Q: What chemical problem does this site pose for a binder?

A: The target is a Cdc6 C-terminal domain-containing protein from Panagrolaimus, possibly just one domain of it. The site mixes hydrophobic side chains with acidic and basic ones across helices, loops and a strand. A binder has to cover the oily parts while finding partners for any charges it takes out of water. Nothing here comes from an assay: the structures and all effects on binding are a model's predictions.

Q: The target sequence is: MPILFTKSLSSHQECLLRSIVQEIRATSLEELDFFLVYDCYHRNSLLMTLEPMEMSSVAGLLSSLQRIGYIDVKCHGLVSRRISLKTSVDEIDYLLRQMKLSNEC

The starting binder, a 117-residue nanobody, is: QVQLQESGGGLVQPGGSLRLSCAASGSISSIYLNGWYRQAPGKQRELVAAIFSSGIIFYADSVKGRFTISRDNAKNTVYLQMNSLKPEDTAVYYCTARLDPYGPTYWGQGTQVTVSS

Here is the predicted structure of the unmutated complex.
């Protein structure tokens, strides 16, 4: 059974992962285009009182989430990346709820 | 509730053009985001183009320079002008609308586009 690490993520990493889950639920798509994920991240970062990072910097956060094992990223260029979860949406959502950062991202 | 109706699909030869339309009806005060997706047989649905209420536009790399998304806010209608069509553009095209950034995405029923000699 693959176990995702529940280690501490930065506020921006959590915001990004929550935004991926949110967008999957809103669209019911298995793969997301990064441009729309970034839009969701930008809006959520403002709600979490984070200073939104630029799109190129957020692309770097995608690489970190992939290395940890939360997501797969298919790279077609800076803005054309496609993103999917490595495990089920419900499992990721449960892990995020356990992390004790802002609960209402 | 919002209903989306696509039109303008059909059969066209390579190099040809089609214009898709998507009319939104129902309880609509504003639209945050319109999109066009496509799904070819055996493939996942992919985003082709999107237009935000701010006027920001996205195109997939595979269609840049050939497709143009536009919107008529008075008619709550979004368009996809497809030029220089290729066989790989063959798919069912779906329009989408999201009225509120935090709300659900509404999907149309889809319109078939076939590019074949």
């Amino acid at each position: 059974m693959p176990i995702l690490f529940t280690k501490s993520l930065s506020s921006h990493q959590e915001c990004l992962l929550r935004s991926i889950v949110q967008e999957i639920r809103a669209t019911s798509l298995e793969e997301l285009d990064f441009f729309l994920v970034y839009d969701c991240y930008h809006r959520n970062s403002l709600l979490m009182t984070l200073e939104p990072m630029e799109m190129s910097s957020v692309a770097g956060l995608l690489s970190s989430l992939q290395r940890i094992g939360y997501i797969d990223v298919k790279c077609h260029g800076l803005v054309s990346r496609r993103i999917s979860l490595k495990t089920s949406v419900d499992e990721i959502d449960y892990l995020l709820r356990q992390m004790k950062l802002s609960n209402e991202c | 509730q919002v209903q989306l109706q696509e039109s303008g699909g059909g059969l066209v030869q390579p190099g040809g053009s089609l214009r898709l339309s998507c009319a939104a009806s129902g309880s609509i005060s504003s639209i945050y985001l319109n999109g066009w997706y496509r799904q070819a047989p055996g493939k996942q649905r992919e985003l082709v183009a999107a237009i935000f209420s701010s006027g920001i536009i996205f195109y997939a790399d595979s269609v840049k320079g050939r497709f143009t998304i536009s919107r008529d806010n008075a008619k709550n209608t979004v368009y996809l002008q497809m030029n220089s069509l290729k066989p790989e553009d063959t798919a069912v095209y779906y329009c989408t609308a999201r009225l509120d950034p935090y709300g659900p995405t509404y999907w149309g029923q889809g319109t078939q586009v076939t590019v074949s000699s």

Residues are numbered sequentially along each chain, with no antibody scheme. How does this pair fit together?

A: The model finds no reliable arrangement, so there are no contacts to trust. This nanobody is the initial incumbent, the best design so far, on which each mutant is built and against which it is judged. All replacements are in the binder.

Q: What does L to W at position 33, in CDR1, do?

A: It gives a poorer predicted binder. Tryptophan offers a much larger hydrophobic surface, but the complex is uncertain with either residue, so contacts cannot explain the drop.

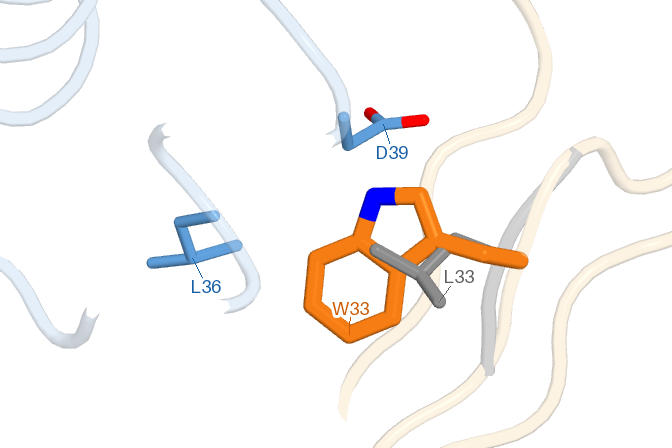
L to W at position 33 near target L36 and D39, the old binder overlaid on the new pose, with the old side chain gray, the new one orange and target residues blue. The close-ups each come from a single predicted structure, whose polar contacts are dashed; the description keeps to bonds found in a majority of the models.

Q: And Y to S at position 102, in CDR3?

A: This mutant is less likely to bind, by the model. Serine keeps a hydroxyl and gives up the ring, and the binder still has no settled position.

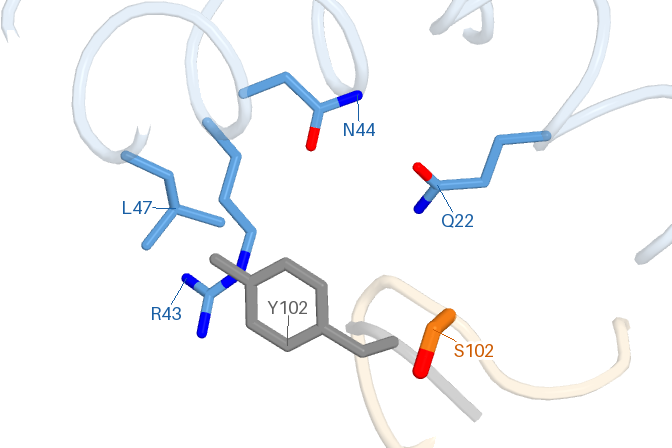
Y to S at position 102, with target Q22, R43, N44 and L47.

Q: How does Y to N at position 32, in CDR1, fare?

A: It is expected to reduce affinity. The small amide can form hydrogen bonds, but no dependable interface emerges in which to look for them.

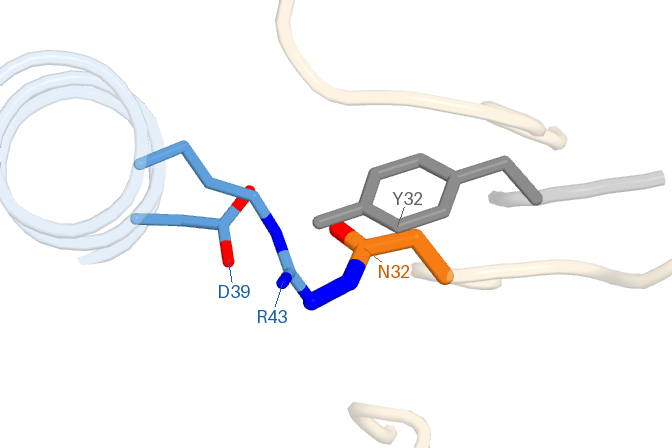
Y to N at position 32, with target D39 and R43.

Q: What about I to D at position 56, in CDR2?

A: The result is a poorer predicted binder. A branched hydrocarbon becomes a negative charge, and the docking remains unresolved.

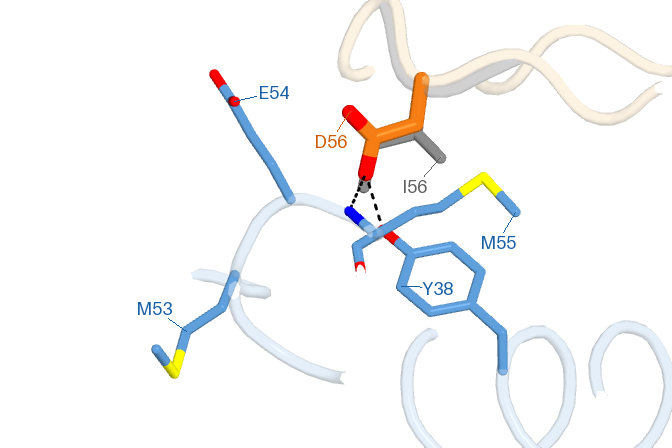
I to D at position 56, the old binder overlaid on the new pose, with target Y38, M53, E54 and M55.

Q: Suppose L to H at position 33, F to I at position 52 in CDR2, and Y to G at position 102 come together?

A: That combination is less likely to bind, by the model. With simultaneous replacements and no trustworthy pose, the loss cannot be assigned to any one of them.

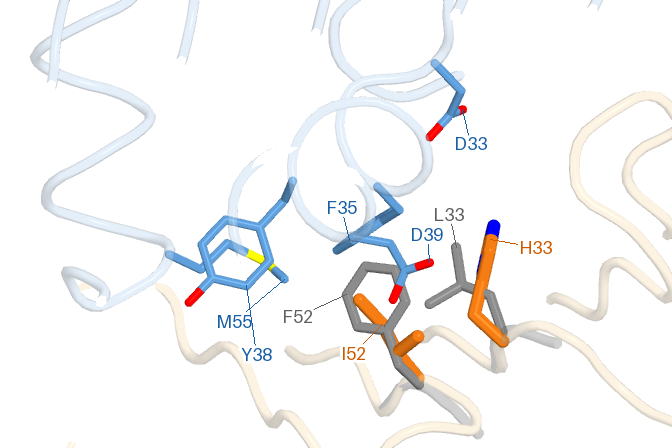
F to I at position 52 and L to H at position 33, the old binder overlaid on the new pose, with target D33, F35, Y38, D39 and M55.

Q: What follows from Y to G at position 32?

A: Affinity is expected to fall. Glycine removes the side chain and loosens the backbone, and the complex stays undefined.

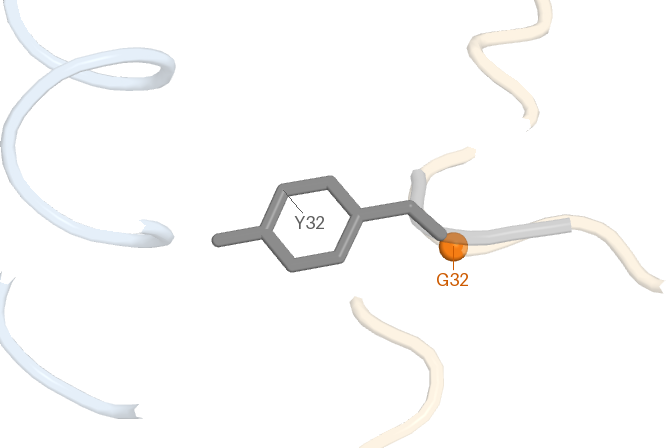
Y to G at position 32, the old binder overlaid on the new pose, with no target residue near enough to draw.

Q: And Y to L at position 32?

A: Leucine makes a poorer predicted binder. It is hydrophobic but lacks tyrosine's ring and hydroxyl, and there are no reliable contacts to show which matters.

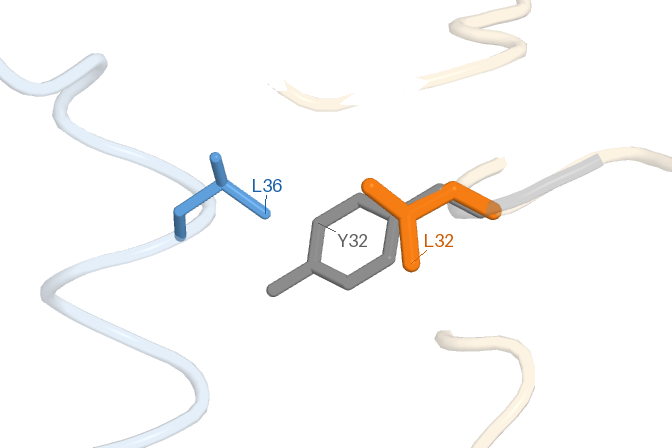
Y to L at position 32, the old binder overlaid on the new pose, with target L36.

Q: What happens with Y to E at position 32, F to M at position 52 and F to V at position 58, in CDR2?

A: By the model, the mutant is less likely to bind. It gives up aromatic rings in both CDR1 and CDR2, but its placement is too uncertain to supply a cause.

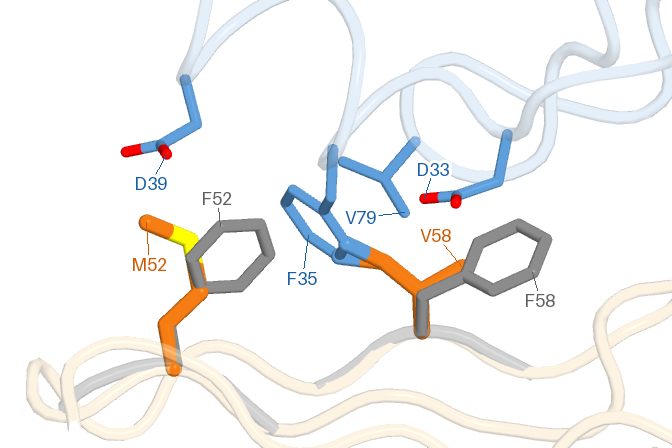
F to M at position 52 and F to V at position 58, the old binder overlaid on the new pose, with target D33, F35, D39 and V79.

Q: How about I to Y at position 56?

A: This is expected to reduce affinity. Adding a ring and a hydroxyl does not settle the binder on the target.

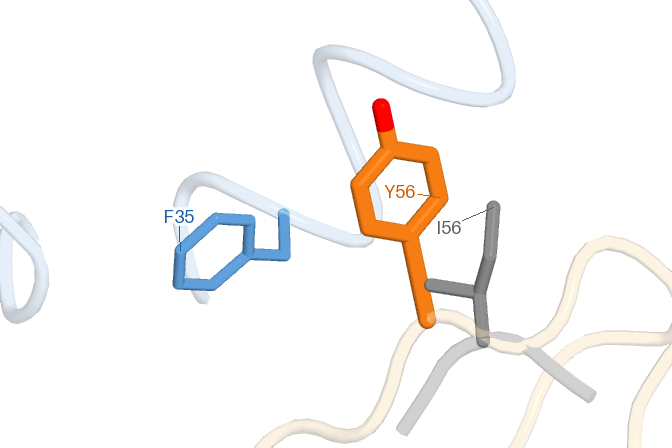
I to Y at position 56, with target F35.

Q: And I to F at position 56?

A: It too is a poorer predicted binder, with no clear pose. Since both rings lose, tyrosine's hydroxyl is probably not the whole problem.

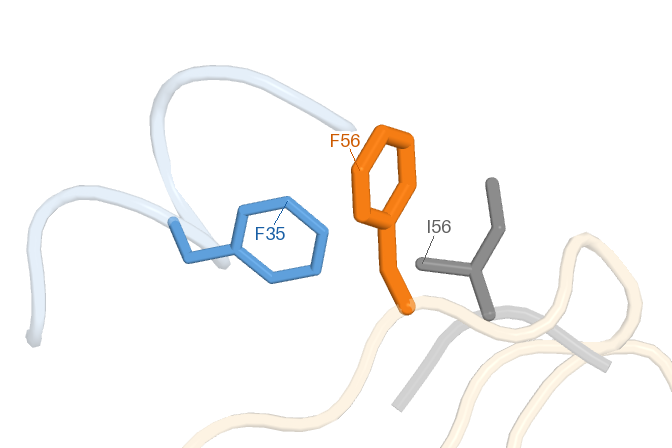
I to F at position 56, with target F35.

Q: What does Y to D at position 32 bring?

A: A mutant less likely to bind, by the model, and again an unresolved complex. Asparagine, glycine, leucine and aspartate have each lost here, which suggests tyrosine offers something they all lack.

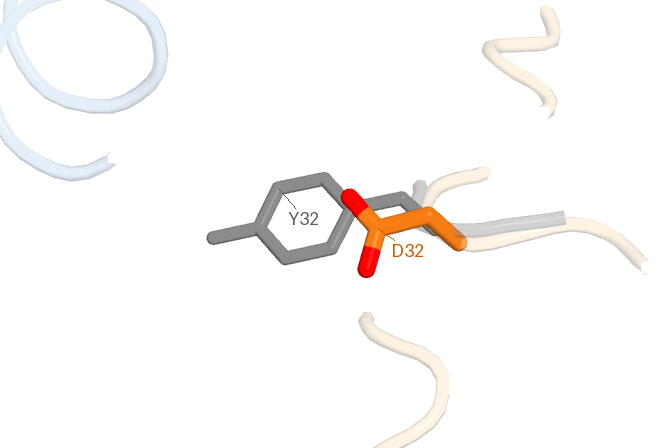
Y to D at position 32, the old binder overlaid on the new pose, with no target residue near enough to draw.

Q: What about R to I at position 98, in CDR3?

A: Expected affinity goes down. The loop loses a positive charge, though no partner for it can be identified. The starting nanobody remains the incumbent.

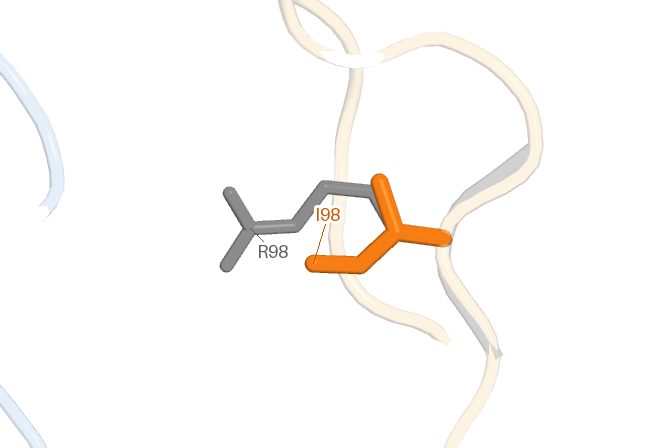
R to I at position 98, the old binder overlaid on the new pose, with no target residue near enough to draw.

Q: How does Y to D at position 102 fare?

A: It is a far better predicted binder and becomes the incumbent. Where the tyrosine design had no reliable placement, the complex is now well defined, with binder D102 forming a salt bridge to target R43 and a hydrogen bond to target Q22. A carboxylate can pair with arginine's positive charge while accepting a hydrogen bond from an amide. Serine, also small and polar, lost here, so the negative charge is the likely advantage.

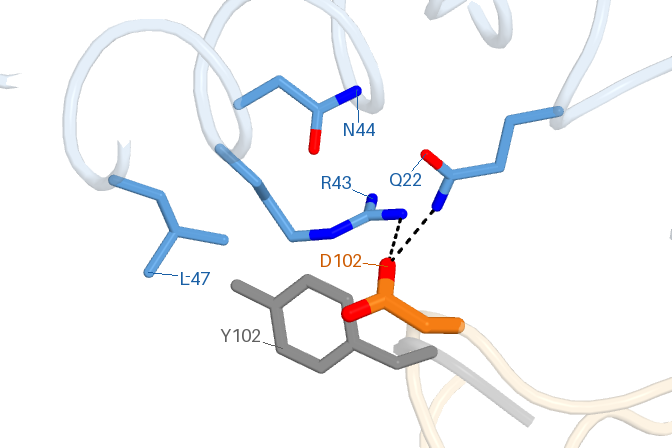
Y to D at position 102, with target Q22, R43, N44 and L47.

Q: With D102 carried forward, what does I to R at position 56 do?

A: It is expected to reduce affinity, so the incumbent stays. Binder I56 only grazes target F35, whereas the arginine forms a salt bridge with target D39. Elsewhere, the backbone of binder R45 loses its hydrogen bond to target R82. The new charge pair may not repay that loss, particularly as both charges must shed water to meet.

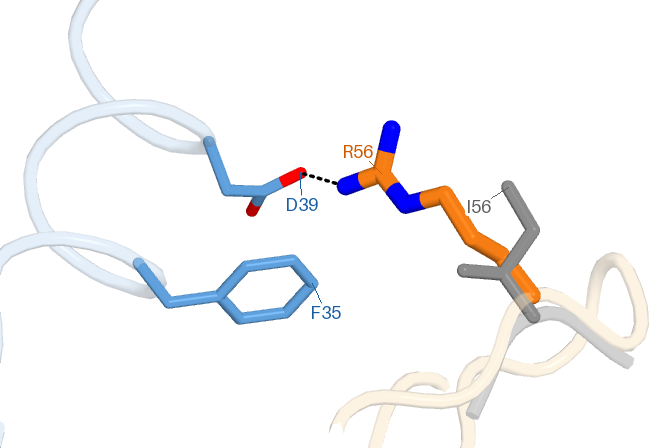
I to R at position 56, with target F35 and D39.

Q: What about Y to F at position 32, I to L at position 56 and G to L at position 103, in CDR3?

A: This mutant is far less likely to bind, by the model, and the defined pose disappears. In the incumbent, binder Y32 hydrogen bonds to target D39, while binder I56 and G103 just brush target F35 and A26, respectively. Phenylalanine lacks the hydroxyl for that bond, and leucine at 103 could crowd or stiffen the loop beside D102. Either might contribute, but the replacements are not separated.

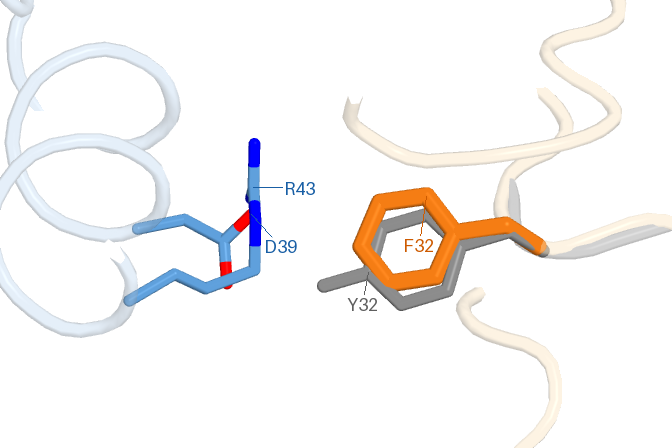
Y to F at position 32, the mutant overlaid on the earlier design's pose, with target D39 and R43.

Q: And S to D at position 53, in CDR2?

A: That replacement is expected to enhance affinity, and it joins D102 in the incumbent. Neither serine nor aspartate keeps a consistent contact with the target, so the contacts leave the gain unexplained.

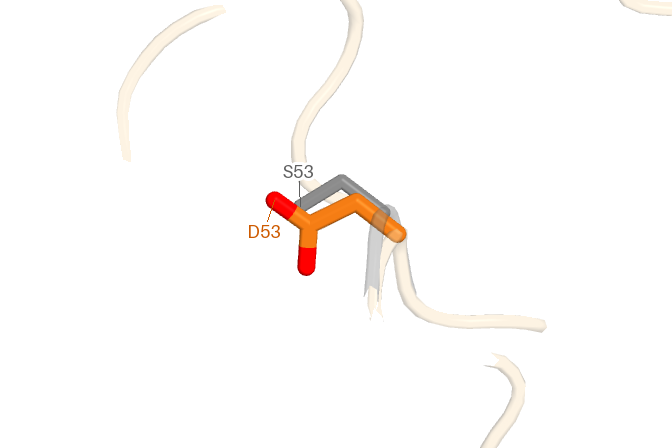
S to D at position 53, with no target residue near enough to draw.

Q: What comes of I to R at position 56, F to Y at position 58 and T to N at position 105, in CDR3?

A: Together they make a better predicted binder, and all are carried forward. Binder R56 now lies against target F35, which isoleucine hardly reached. Binder Y58 keeps phenylalanine's contact with F35 and adds a hydrogen bond to the backbone of target V79, as its hydroxyl allows.

There are losses too. Binder N105 retains the backbone-to-backbone bond with target A26 and the packing against target T27, but gives up threonine's additional bond to the A26 backbone. Binder F52 also loses its packing against target L36. No single replacement can take the credit, and since R56 alone lost in the earlier background, its value may depend on its neighbours.

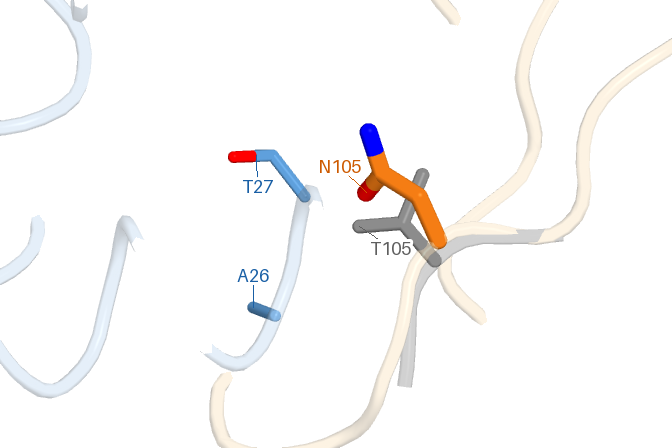
T to N at position 105, with target A26 and T27.

Q: How does the design respond to Y to L at position 32, Y to F at position 58 and P to A at position 101, in CDR3?

A: It becomes a far poorer predicted binder, with no dependable pose. In the incumbent, binder Y32 hydrogen bonds to target D39 and R43, and binder Y58 rests on target F35 while bonding to the V79 backbone. Binder P101 packs against target R43 and bonds to it through its own backbone. The mutant removes both hydroxyls and proline's restraint on the loop, so several causes are possible.

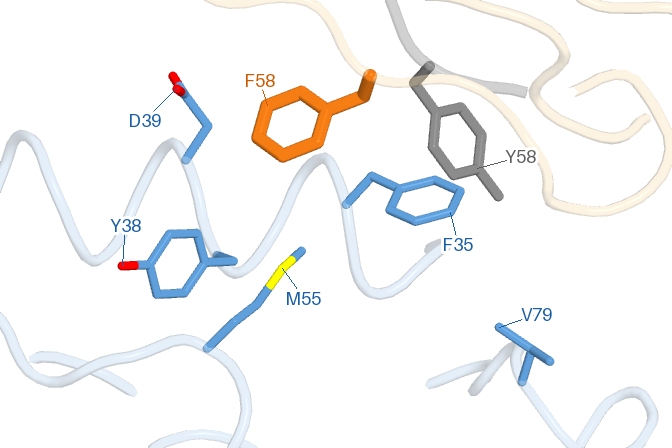
Y to F at position 58, with target F35, Y38, D39, M55 and V79.

Q: And Y to L at position 32 alone, on this incumbent?

A: It is expected to reduce affinity greatly. Tyrosine's hydrogen bonds to target D39 and R43 give way to a glancing contact between leucine and R43. The backbone of binder P101 trades its bond to R43 for one to target Q22. Binder L33 also loses its packing on target L36, and binder Q44 its hydrogen bond to target E30.

This replacement is thus enough for a large loss without the changes at 58 and 101. Tyrosine probably works by holding a hydroxyl at the right distance for both charged residues, which fits the losses with shorter polar and nonpolar side chains alike.

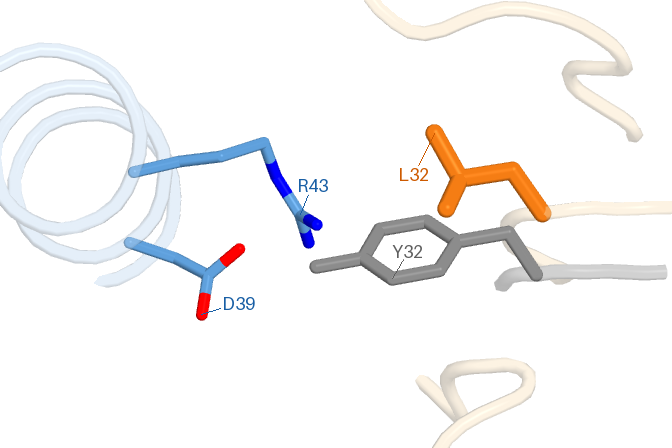
Y to L at position 32, with target D39 and R43.

Q: Which design is best overall?

A: The incumbent carrying D53, R56, Y58, D102 and N105. By the model, it is far more likely to bind than the starting nanobody, and its interface is predicted with confidence.

Its sequence is: QVQLQESGGGLVQPGGSLRLSCAASGSISSIYLNGWYRQAPGKQRELVAAIFDSGRIYYADSVKGRFTISRDNAKNTVYLQMNSLKPEDTAVYYCTARLDPDGPNYWGQGTQVTVSS

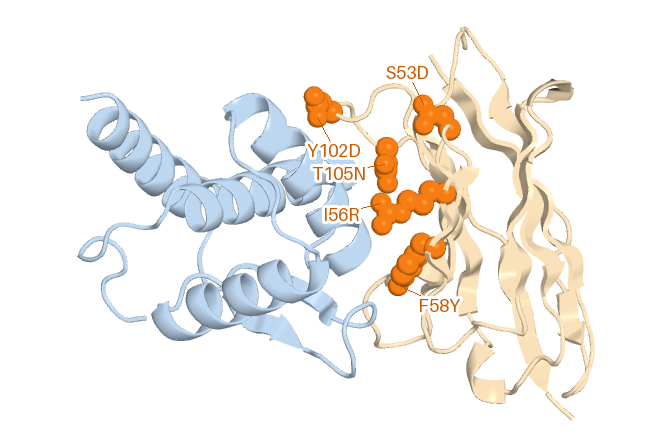
The whole final complex, with the target pale blue, the binder pale orange and side chains that differ from the start as orange spheres.

Q: What does this target want from a binder?

A: The predictions favor, above all, aspartate at binder position 102 to meet target R43 and Q22, and tyrosine at 32 to hydrogen bond with target D39 and R43. Binder P101 also rests against R43, and binder R98 pairs with target E23, although it sits near the like charge of R43.

Around these polar contacts, the predictions favor broad packing. Binder F52, R56 and Y58 cover target F35, with the Y58 hydroxyl reaching the V79 backbone. Binder L33 and L47 meet target L36, and binder N105 lies along target A26 and T27. R56, Y58 and N105 are supported only as a set, while D53 helps for no visible reason.

The binder's framework matters to the modelled interface too. Its hydrophobic Y37 and W107, along with R45, pack against target L29. Its polar Q44, E46 and D61 engage target E30, R82 and S80, respectively, though no mutant tests these positions.

The predictions argue against replacing binder Y32, removing the charge at 98, or using serine at 102. Larger rings at 33 or 56 do not rescue the starting design, and a new salt bridge is no guarantee of higher predicted affinity when another contact is lost along with it.